# A Nanobody on an Ester Cyclase: Reading the Interface

The target is an ester cyclase from Hyphomicrobiales.

Target sequence: MSITDNKALVARFYEAFNTDNADIFRTVLSPVWTDHPEAPGQIPGPEGLIGVVGTFRKAFEGLHITPEQVVAEADHVVVRIRLEGHHIKDFYGHAPSGKHAVFHGMDMHRIENGAIAETWHFEDFSSLVT

Starting nanobody, numbered sequentially from its first residue: EVQLVESGGGLVQAGGFLRLSCELRGSTFSDYAMAWFRQAPGKEREFVAGMYRSPYYAEFVKGRFTISRDNAKSTVYLQMSSLKPEDTAIYFCARSSKTYFLNDEDFYDYWGRGTQVTVSS

Computed backbone of the complex, before any changes:
């Protein structure tokens, strides 16, 4: 699989996030996909991610992820992301601010057998703590 | 047919400013990322700025250029200031495919013909 094919697969992951499309997630993620770190209570595979995105969307109205920059080599795709939305409900114990929130982050996806097999991610959620 | 029509290029002295405009015709606008790329003679085309909801800029133009969009007019803008001779290039407007990375030209499916920007010292 080419680097271009790997990037296209990952771009569909962000489309699925932005459209809340469970079927696209099931198509682009391995059935045994693993997430690093896992959210509290997240199960493995696409169903775990669908649940996490649902939780995120309940708490943040107008939730959107922008894939700003991509770097790819071999079977890995790294994306710099911007997450944003209006914080209107509790999110993992954090009371809603009622404000537009922005979170910067990075995702690294490993591609195997035409699917995203594994994702490492870090987001700066520090605005939620203070 | 889908068309991107750039305007606003021209000759300007170093330190000057220009405002590029690009109107998208024949397509919905608000659902797509829009970007500016440029190509100097003998060089590969390179990303300048892009946005869907929020702007993102190449490092070489941060602080000097501002991208904005007007969804009602189906138009994206590039406000260029503190222009340098190195900014001399043909500037292309592009509309993303349904999936995108803002900085990756492979994820843009419609392109304007370009508008020349020439910065003299």
């Amino acid at each position: 699989m080419s680097i271009t094919d790997n990037k296209a697969l990952v771009a569909r992951f962000y489309e699925a996030f932005n459209t809340d499309n469970a079927d696209i997630f099931r198509t682009v993620l391995s059935p045994v996909w693993t997430d690093h770190p896992e959210a509290p209570g997240q199960i493995p595979g696409p169903e775990g991610l669908i649940g996490v995105v649902g939780t995120f969307r309940k708490a943040f109205e107008g939730l959107h992820i922008t894939p700003e920059q991509v770097v790819a080599e071999a079977d890995h795709v790294v994306v710099r992301i911007r997450l944003e939305g209006h914080h209107i409900k509790d999110f993992y114990g954090h009371a809603p601010s009622g404000k537009h929130a922005v979170f910067h982050g990075m995702d690294m996806h490993r591609i195997e057998n035409g699917a995203i097999a594994e994702t490492w991610h870090f987001e700066d959620f520090s605005s939620l703590v203070t | 047919e889908v068309q991107l029509v750039e305007s606003g290029g021209g000759l300007v002295q170093a330190g000057g400013f220009l405002r590029l405009s690009c109107e998208l015709r024949g397509s919905t606008f608000s659902d797509y990322a829009m970007a500016w790329f440029r190509q100097a003679p003998g060089k590969e085309r390179e990303f300048v700025a892009g946005m869907y909801r929020s702007p993102y800029y190449a490092e070489f133009v941060k602080g000097r250029f501002t991208i904005s969009r007007d969804n009602a007019k189906s138009t994206v803008y590039l406000q260029m200031s503190s222009l340098k001779p190195e900014d001399t290039a043909i500037y292309f407007c592009a509309r993303s495919s349904k999936t995108y990375f803002l900085n990756d030209e492979d994820f843009y499916d419609y392109w304007g013909r370009g508008t020349q920007v020439t910065v003299s010292s």

Every structure and every outcome below is computed; none has been tested in the laboratory.

## CDR3 on the first helix and Pro67

What does Tyr100→Phe do in CDR3, where the binder's Tyr100 packs on the target's Pro67? The candidate is predicted to bind about as well as the starting design, which remains the current lead. Phe100 makes only slight contact with the target's Ala11 and Pro67. The lost hydroxyl had no listed partner, which probably explains why so little changes.

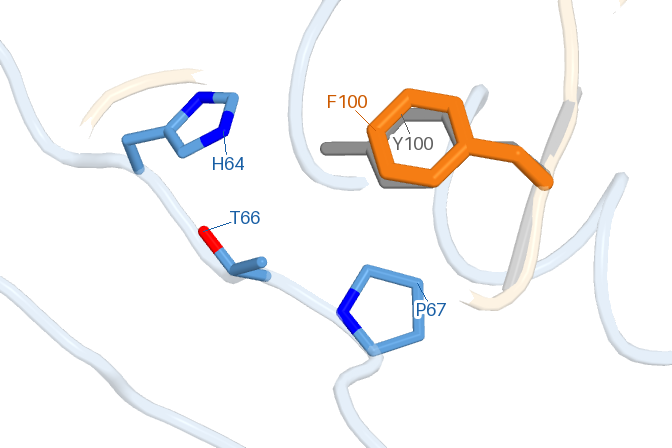
Tyr100→Phe near the target's His64, Thr66 and Pro67, with the old side chain in gray, the new one in orange and the target's residues in blue. Throughout, dashed lines are the polar contacts of just the one model drawn; the text goes by what most predictions agree on, which may be fewer bonds.

Asp104, also in CDR3, forms a salt bridge with the target's Lys7 and packs on Val70. What follows from Asp104→Asn, which keeps the size but removes the charge? The candidate is a far poorer predicted binder, and the lead is unchanged. The model no longer settles on a confident placement, so no new contacts can be read. Losing the negative charge opposite Lys7 is the likely reason.

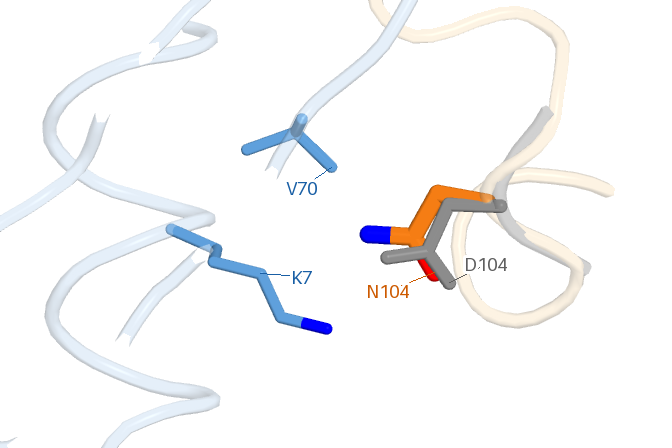
Asp104→Asn laid onto the earlier design's pose, with the target's Lys7 and Val70.

How does Thr99→Leu fare at the start of CDR3, where Thr99 lies against Ala11, Arg12 and Glu15 of the target's first helix? It is predicted to improve binding, and Leu99 is carried forward. The new side chain packs on the same three residues, while the binder's Phe107 loses its contact with Ala11. A larger, greasier side chain probably covers this patch of helix better than threonine does.

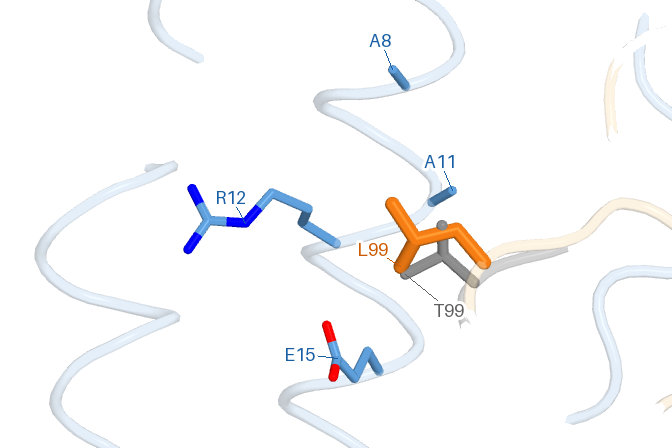
Thr99→Leu beside the target's Ala8, Ala11, Arg12 and Glu15.

## CDR2 on the strands, CDR3 by Glu15

Two substitutions now come together: Tyr56→Phe in CDR2 and Lys98→Arg in CDR3. Tyr56 packs on the target's Glu68, Gln69 and Arg80 and hydrogen-bonds to the last two; Lys98 has no steady target contact. What is the joint effect? The pair is predicted to stabilize the complex, and both join the current lead. Phe56 keeps the packing but gives up the hydrogen bonds, while Arg98 gains a salt bridge with Glu15. That new charge pairing may help, but the two contributions cannot be separated.

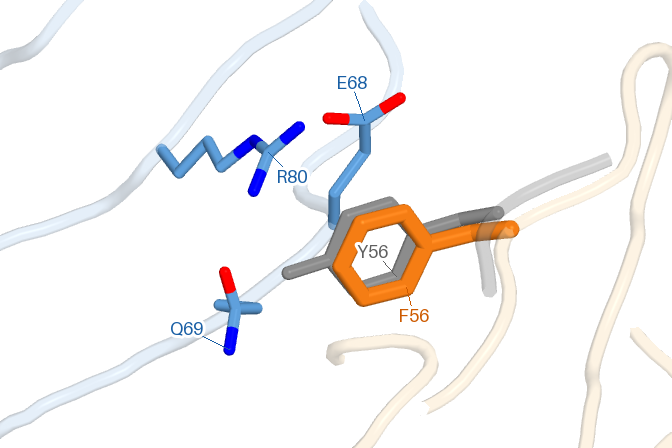
Tyr56→Phe against the target's Glu68, Gln69 and Arg80.

## Along CDR3, from residue 99 to 104

Can the greasy side chains be reshaped by Leu99→Val with Leu102→Ile? Leu99 packs on the target's Ala11, Arg12 and Glu15. Leu102 packs on Thr66 and Glu68, and its backbone hydrogen-bonds to the backbone of Pro67 and Glu68. This candidate is a poorer predicted binder, so both leucines stay. Yet Val99 and Ile102 keep every listed contact, so the contacts do not explain the loss. A less snug fit of the altered shapes is one possibility.

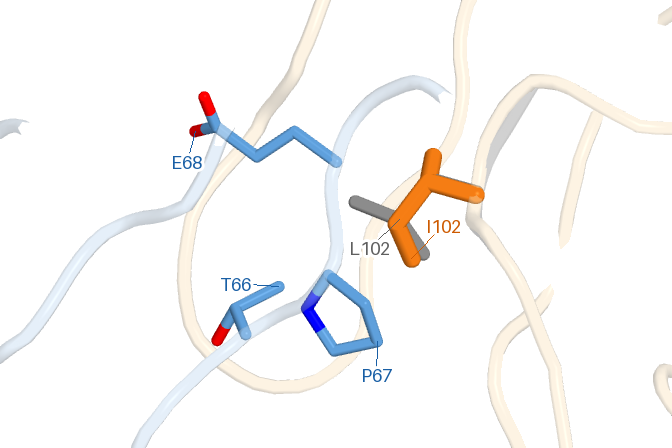
Leu102→Ile beside the target's Thr66, Pro67 and Glu68.

What if Tyr100→Leu is combined with Asp104→Ser? In the lead, Tyr100 rests on the target's Pro67, and Asp104 pairs with Lys7 and packs on Val70. Binding is predicted to be greatly impaired, and neither substitution is kept. No dependable pose emerges for either new side chain. Serine, like asparagine before it, carries no charge to offer Lys7, a likely part of the problem; the share due to Leu100 is unknown.

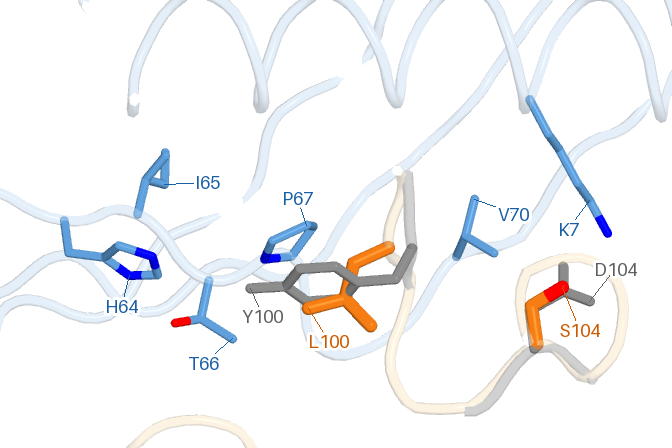
Tyr100→Leu and Asp104→Ser near the target's Lys7, His64, Ile65, Thr66, Pro67 and Val70.

Phe101 sits in a mostly greasy pocket, packing on the target's Lys7, Val10, Ala11, Tyr14, Pro67, Val70 and Val79. What does one added hydroxyl do there, in Phe101→Tyr? The candidate is a better predicted binder and becomes the current lead. Tyr101 still packs on Lys7, Ala11, Pro67, Val70 and Val79, though no longer on Val10 or Tyr14. Its side chain now hydrogen-bonds to the backbone of Lys7 and Ala11, which probably outweighs the lost packing.

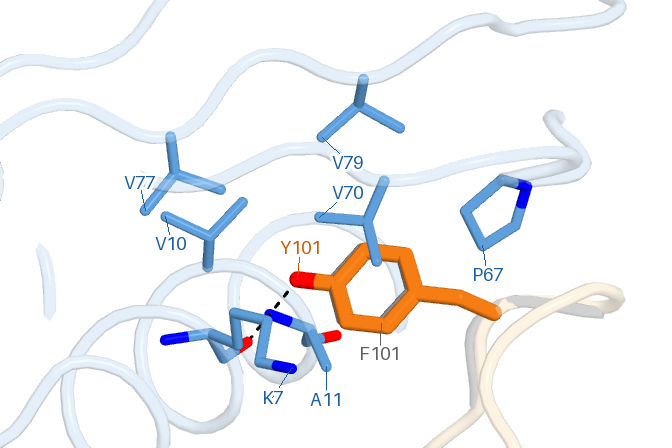
Phe101→Tyr among the target's Lys7, Val10, Ala11, Pro67, Val70, Val77 and Val79.

How does the lead respond to Tyr100→Ile together with Asn103→Thr? Tyr100 packs on the target's Pro67. Asn103 packs on Gln69, its side chain hydrogen-bonds to the backbone of Val70, and its own backbone bonds to that of Glu68. The pair is predicted to destabilize the complex severely, and the lead stands. Ile100 reaches both Ala11 and Pro67, but Thr103 keeps only a side-chain hydrogen bond to the backbone of Glu68. The lost link to Val70 may matter most, though the pairing leaves this open.

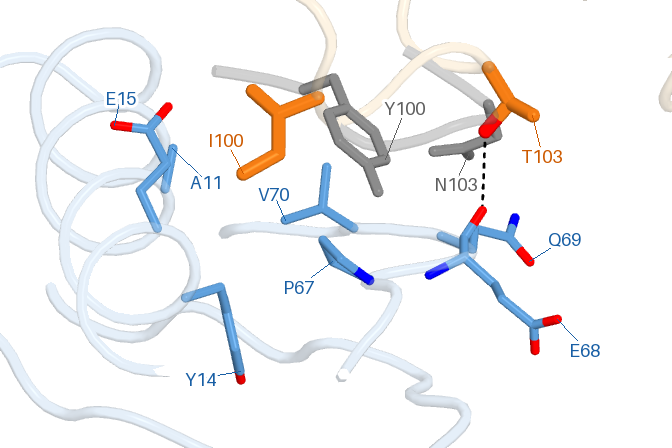
Asn103→Thr and Tyr100→Ile near the target's Ala11, Tyr14, Glu15, Pro67, Glu68, Gln69 and Val70.

## CDR2 by Arg82, CDR3 by Lys7

Ser54 in CDR2 packs on the target's Arg82 and hydrogen-bonds to it. Does Ser54→Arg, long and positively charged, suit the same spot? It is predicted to impair binding, and Ser54 is retained. Arg54 does form a salt bridge with the target's Glu84, but it also packs on Arg82, placing two positive charges close together. That repulsion plausibly costs more than the new pairing returns.

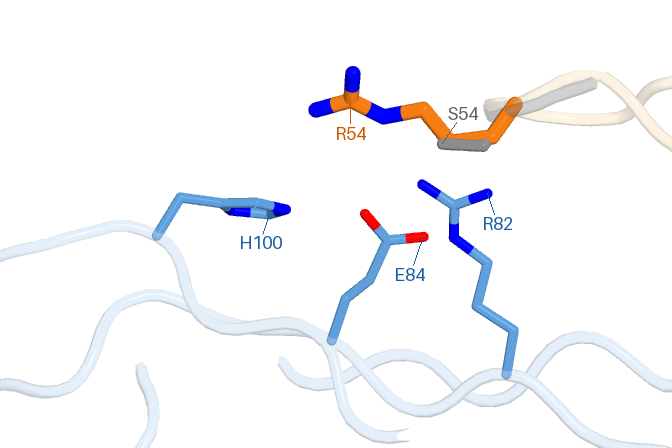
Ser54→Arg near the target's Arg82, Glu84 and His100.

Asp104 and Asp106 each form a salt bridge with the target's Lys7, and Asp104 also packs on Val70. What happens under Asp104→Phe and Asp106→Gln? The result is a far poorer predicted binder, and the lead keeps both aspartates. The modelled complex has no trustworthy arrangement from which to read contacts. Both negative charges facing Lys7 are gone, which likely accounts for much of the loss, but the role of Asp106 alone is not isolated.

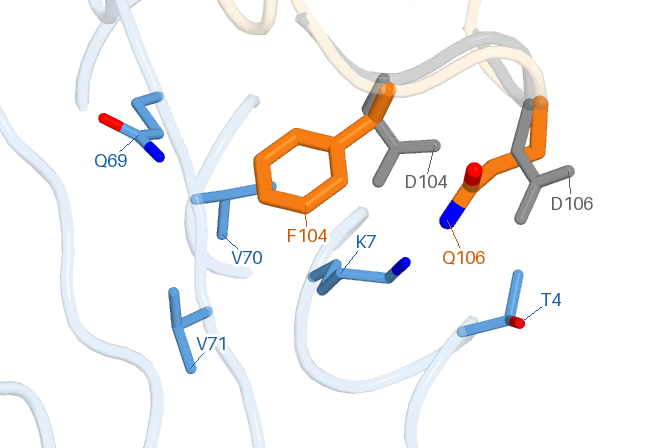
Asp104→Phe and Asp106→Gln laid onto the earlier design's pose, with the target's Thr4, Lys7, Gln69, Val70 and Val71.

## The middle of CDR3

Tyr101 now hydrogen-bonds to the backbone of the target's Lys7 and Ala11 and packs on both, as well as on Pro67, Val70 and Val79. Is a purely greasy, non-aromatic side chain enough, as in Tyr101→Ile? Predicted binding is essentially level, so the lead keeps Tyr101. Ile101 packs on Pro67, Gln69 and Val70, without the hydrogen bonds. Elsewhere in the binder, Tyr100 gains a hydrogen bond to His64, Asp104 packs on Lys7 and Phe107 on Ala11, while Leu102 loses its backbone bond to Glu68. The gains may roughly offset the losses.

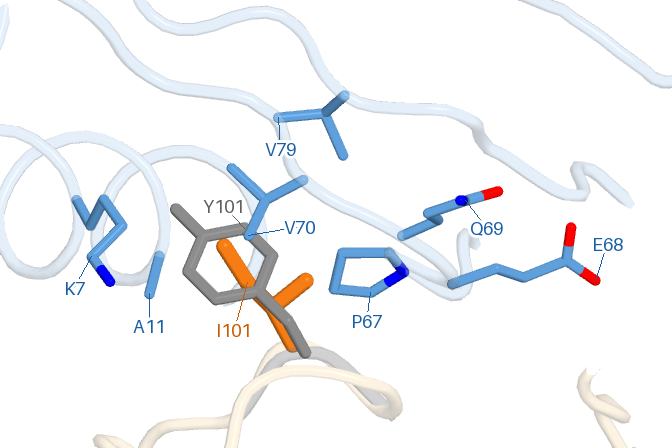
Tyr101→Ile near the target's Lys7, Ala11, Pro67, Glu68, Gln69, Val70 and Val79.

Next come Phe56→Tyr, which restores the starting residue in CDR2, and Tyr100→Arg in CDR3. Phe56 packs on the target's Glu68, Gln69 and Arg80; Tyr100 packs on Pro67. How does the pair fare? It is predicted to impair binding badly, and neither is adopted. No reliable pose is found. Since Tyr56 was tolerated in the starting design, suspicion falls on Arg100, which replaces a neutral aromatic ring with a charge, but the pair does not prove it.

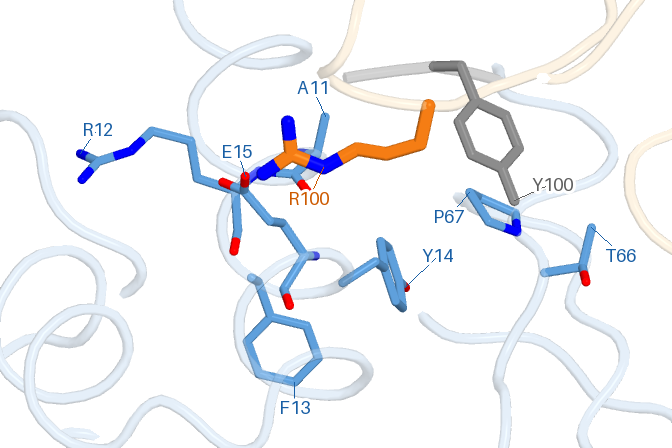
Tyr100→Arg laid onto the earlier design's pose, with the target's Ala11, Arg12, Phe13, Tyr14, Glu15, Thr66 and Pro67.

Can smaller, polar side chains serve through Tyr100→Asn and Leu102→Thr? Tyr100 covers the target's Pro67, while Leu102 packs on Thr66 and Glu68 and makes backbone hydrogen bonds with Pro67 and Glu68. The complex is predicted to be strongly destabilized, and the lead is unchanged. Again the model offers no placement worth interpreting. Both substitutions give up greasy surface, a probable cause, with the blame undivided.

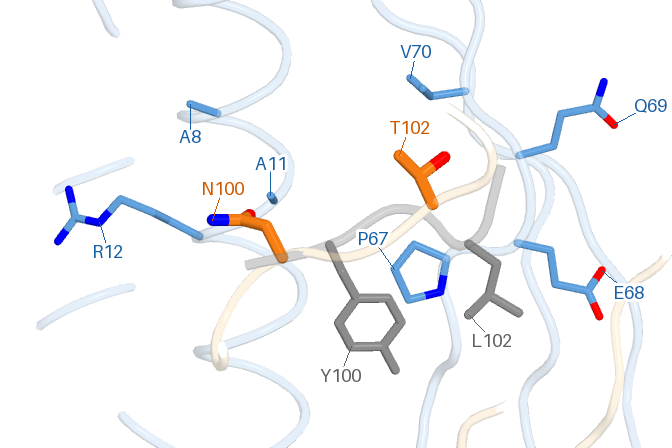
Tyr100→Asn and Leu102→Thr laid onto the earlier design's pose, with the target's Ala8, Ala11, Arg12, Pro67, Glu68, Gln69 and Val70.

## CDR2 at Gly62, CDR3 at Val70

What does Arg53 contribute in CDR2, if Arg53→Gly removes its side chain? That side chain hydrogen-bonds to the backbone of the target's Gly62 and packs on His64. The candidate is a much poorer predicted binder, and Arg53 stays. The predicted pose loses its confidence. Glycine can supply neither the side-chain hydrogen bond nor the packing, which fits the outcome.

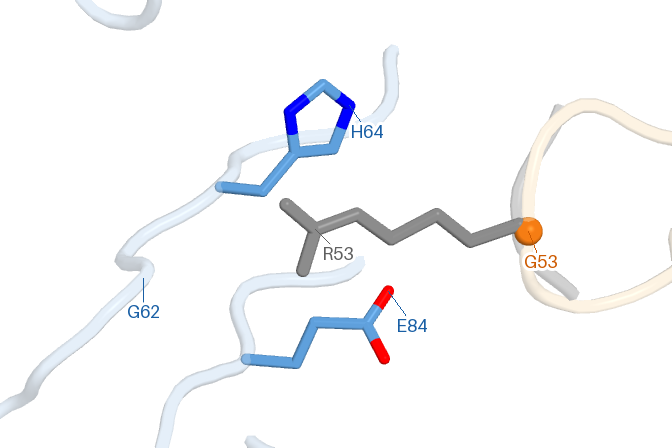
Arg53→Gly laid onto the earlier design's pose, with the target's Gly62, His64 and Glu84.

Would a larger aromatic work at position 101, through Tyr101→Trp? Tyr101 packs on the target's Lys7, Ala11, Pro67, Val70 and Val79 and bonds to the backbone of the first two. Binding is predicted to be greatly impaired, so tyrosine remains. No confident contacts replace the old ones. Phenylalanine, tyrosine and isoleucine are all accommodated here, so tryptophan's extra bulk is the likely difficulty.

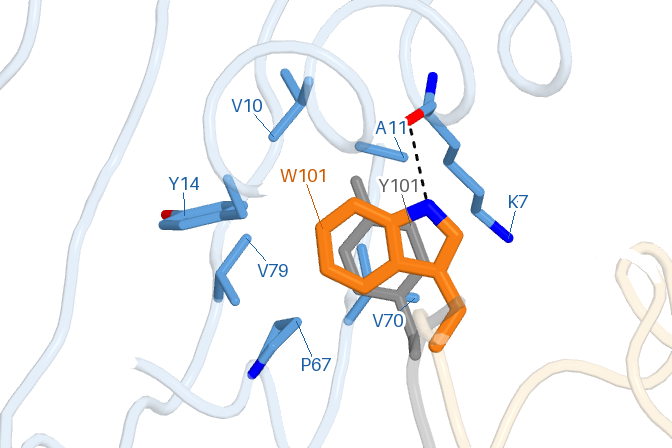
Tyr101→Trp among the target's Lys7, Val10, Ala11, Tyr14, Pro67, Val70 and Val79.

And what of Asn103→Leu, similar in size but greasy? Asn103 packs on the target's Gln69, bonds through its side chain to the backbone of Val70, and pairs backbone to backbone with Glu68. The substitution is predicted to destabilize the complex greatly, and Asn103 is kept. The model finds no settled pose. Leucine's side chain cannot hydrogen-bond, so losing the link to Val70 is a reasonable explanation.

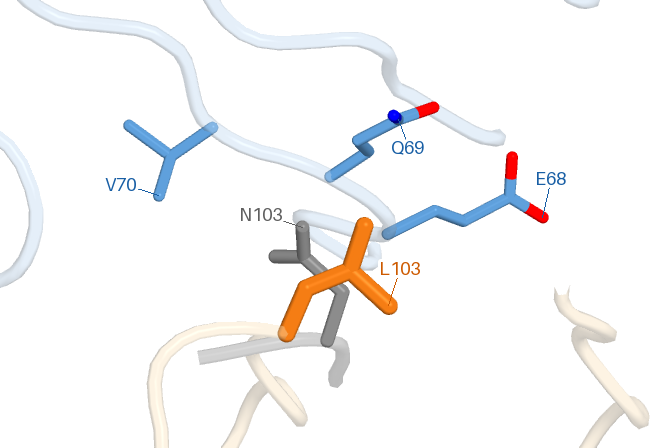
Asn103→Leu laid onto the earlier design's pose, with the target's Glu68, Gln69 and Val70.

## The assembled interface

The overall best is the current lead, carrying Tyr56→Phe, Lys98→Arg, Thr99→Leu and Phe101→Tyr. It is a far better predicted binder than the starting design, with a confidently modelled interface. Arg98's salt bridge to Glu15, seen when it was introduced, is absent from the final contacts, so its value remains uncertain.

Final design: EVQLVESGGGLVQAGGFLRLSCELRGSTFSDYAMAWFRQAPGKEREFVAGMYRSPFYAEFVKGRFTISRDNAKSTVYLQMSSLKPEDTAIYFCARSSRLYYLNDEDFYDYWGRGTQVTVSS

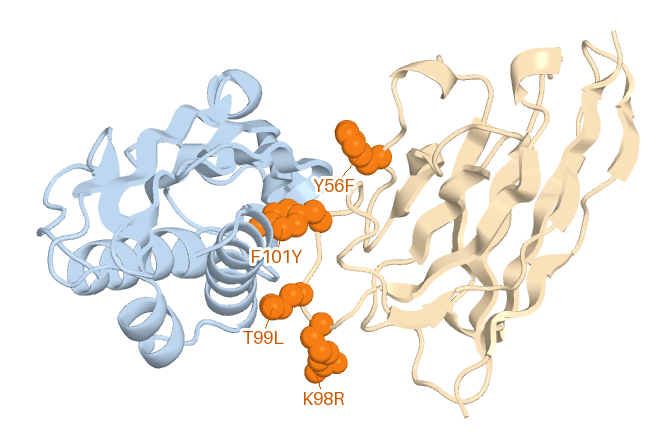
The whole final complex, with the target in pale blue, the binder in pale orange and the side chains that differ from the start as orange spheres.

## What this target wants from a binder

The predictions favor a CDR3 that is greasy where it meets the first helix and Pro67, and negative where it meets Lys7. Position 99 favors leucine over threonine. Position 101 accepts tyrosine, phenylalanine or isoleucine, but not the bulk of tryptophan. Position 104 calls for aspartate: even the neutral look-alike asparagine fails in the model. Asp106 probably supports it, though it was changed only alongside Asp104.

Position 103 favors asparagine, whose side chain reaches the backbone of Val70. Position 100 accepts tyrosine or phenylalanine; leucine, isoleucine, arginine and asparagine all appear in much poorer candidates, but always with a second substitution. Leucine at 102 is likewise the safer choice, without separate proof.

In CDR2, Arg53 should stay, position 54 favors a small polar residue over another positive charge beside Arg82, and position 56 suits an aromatic ring. Above all, the predictions advise against removing the negative charge facing Lys7, the side chain at 53 or the hydrogen-bonding side chain at 103.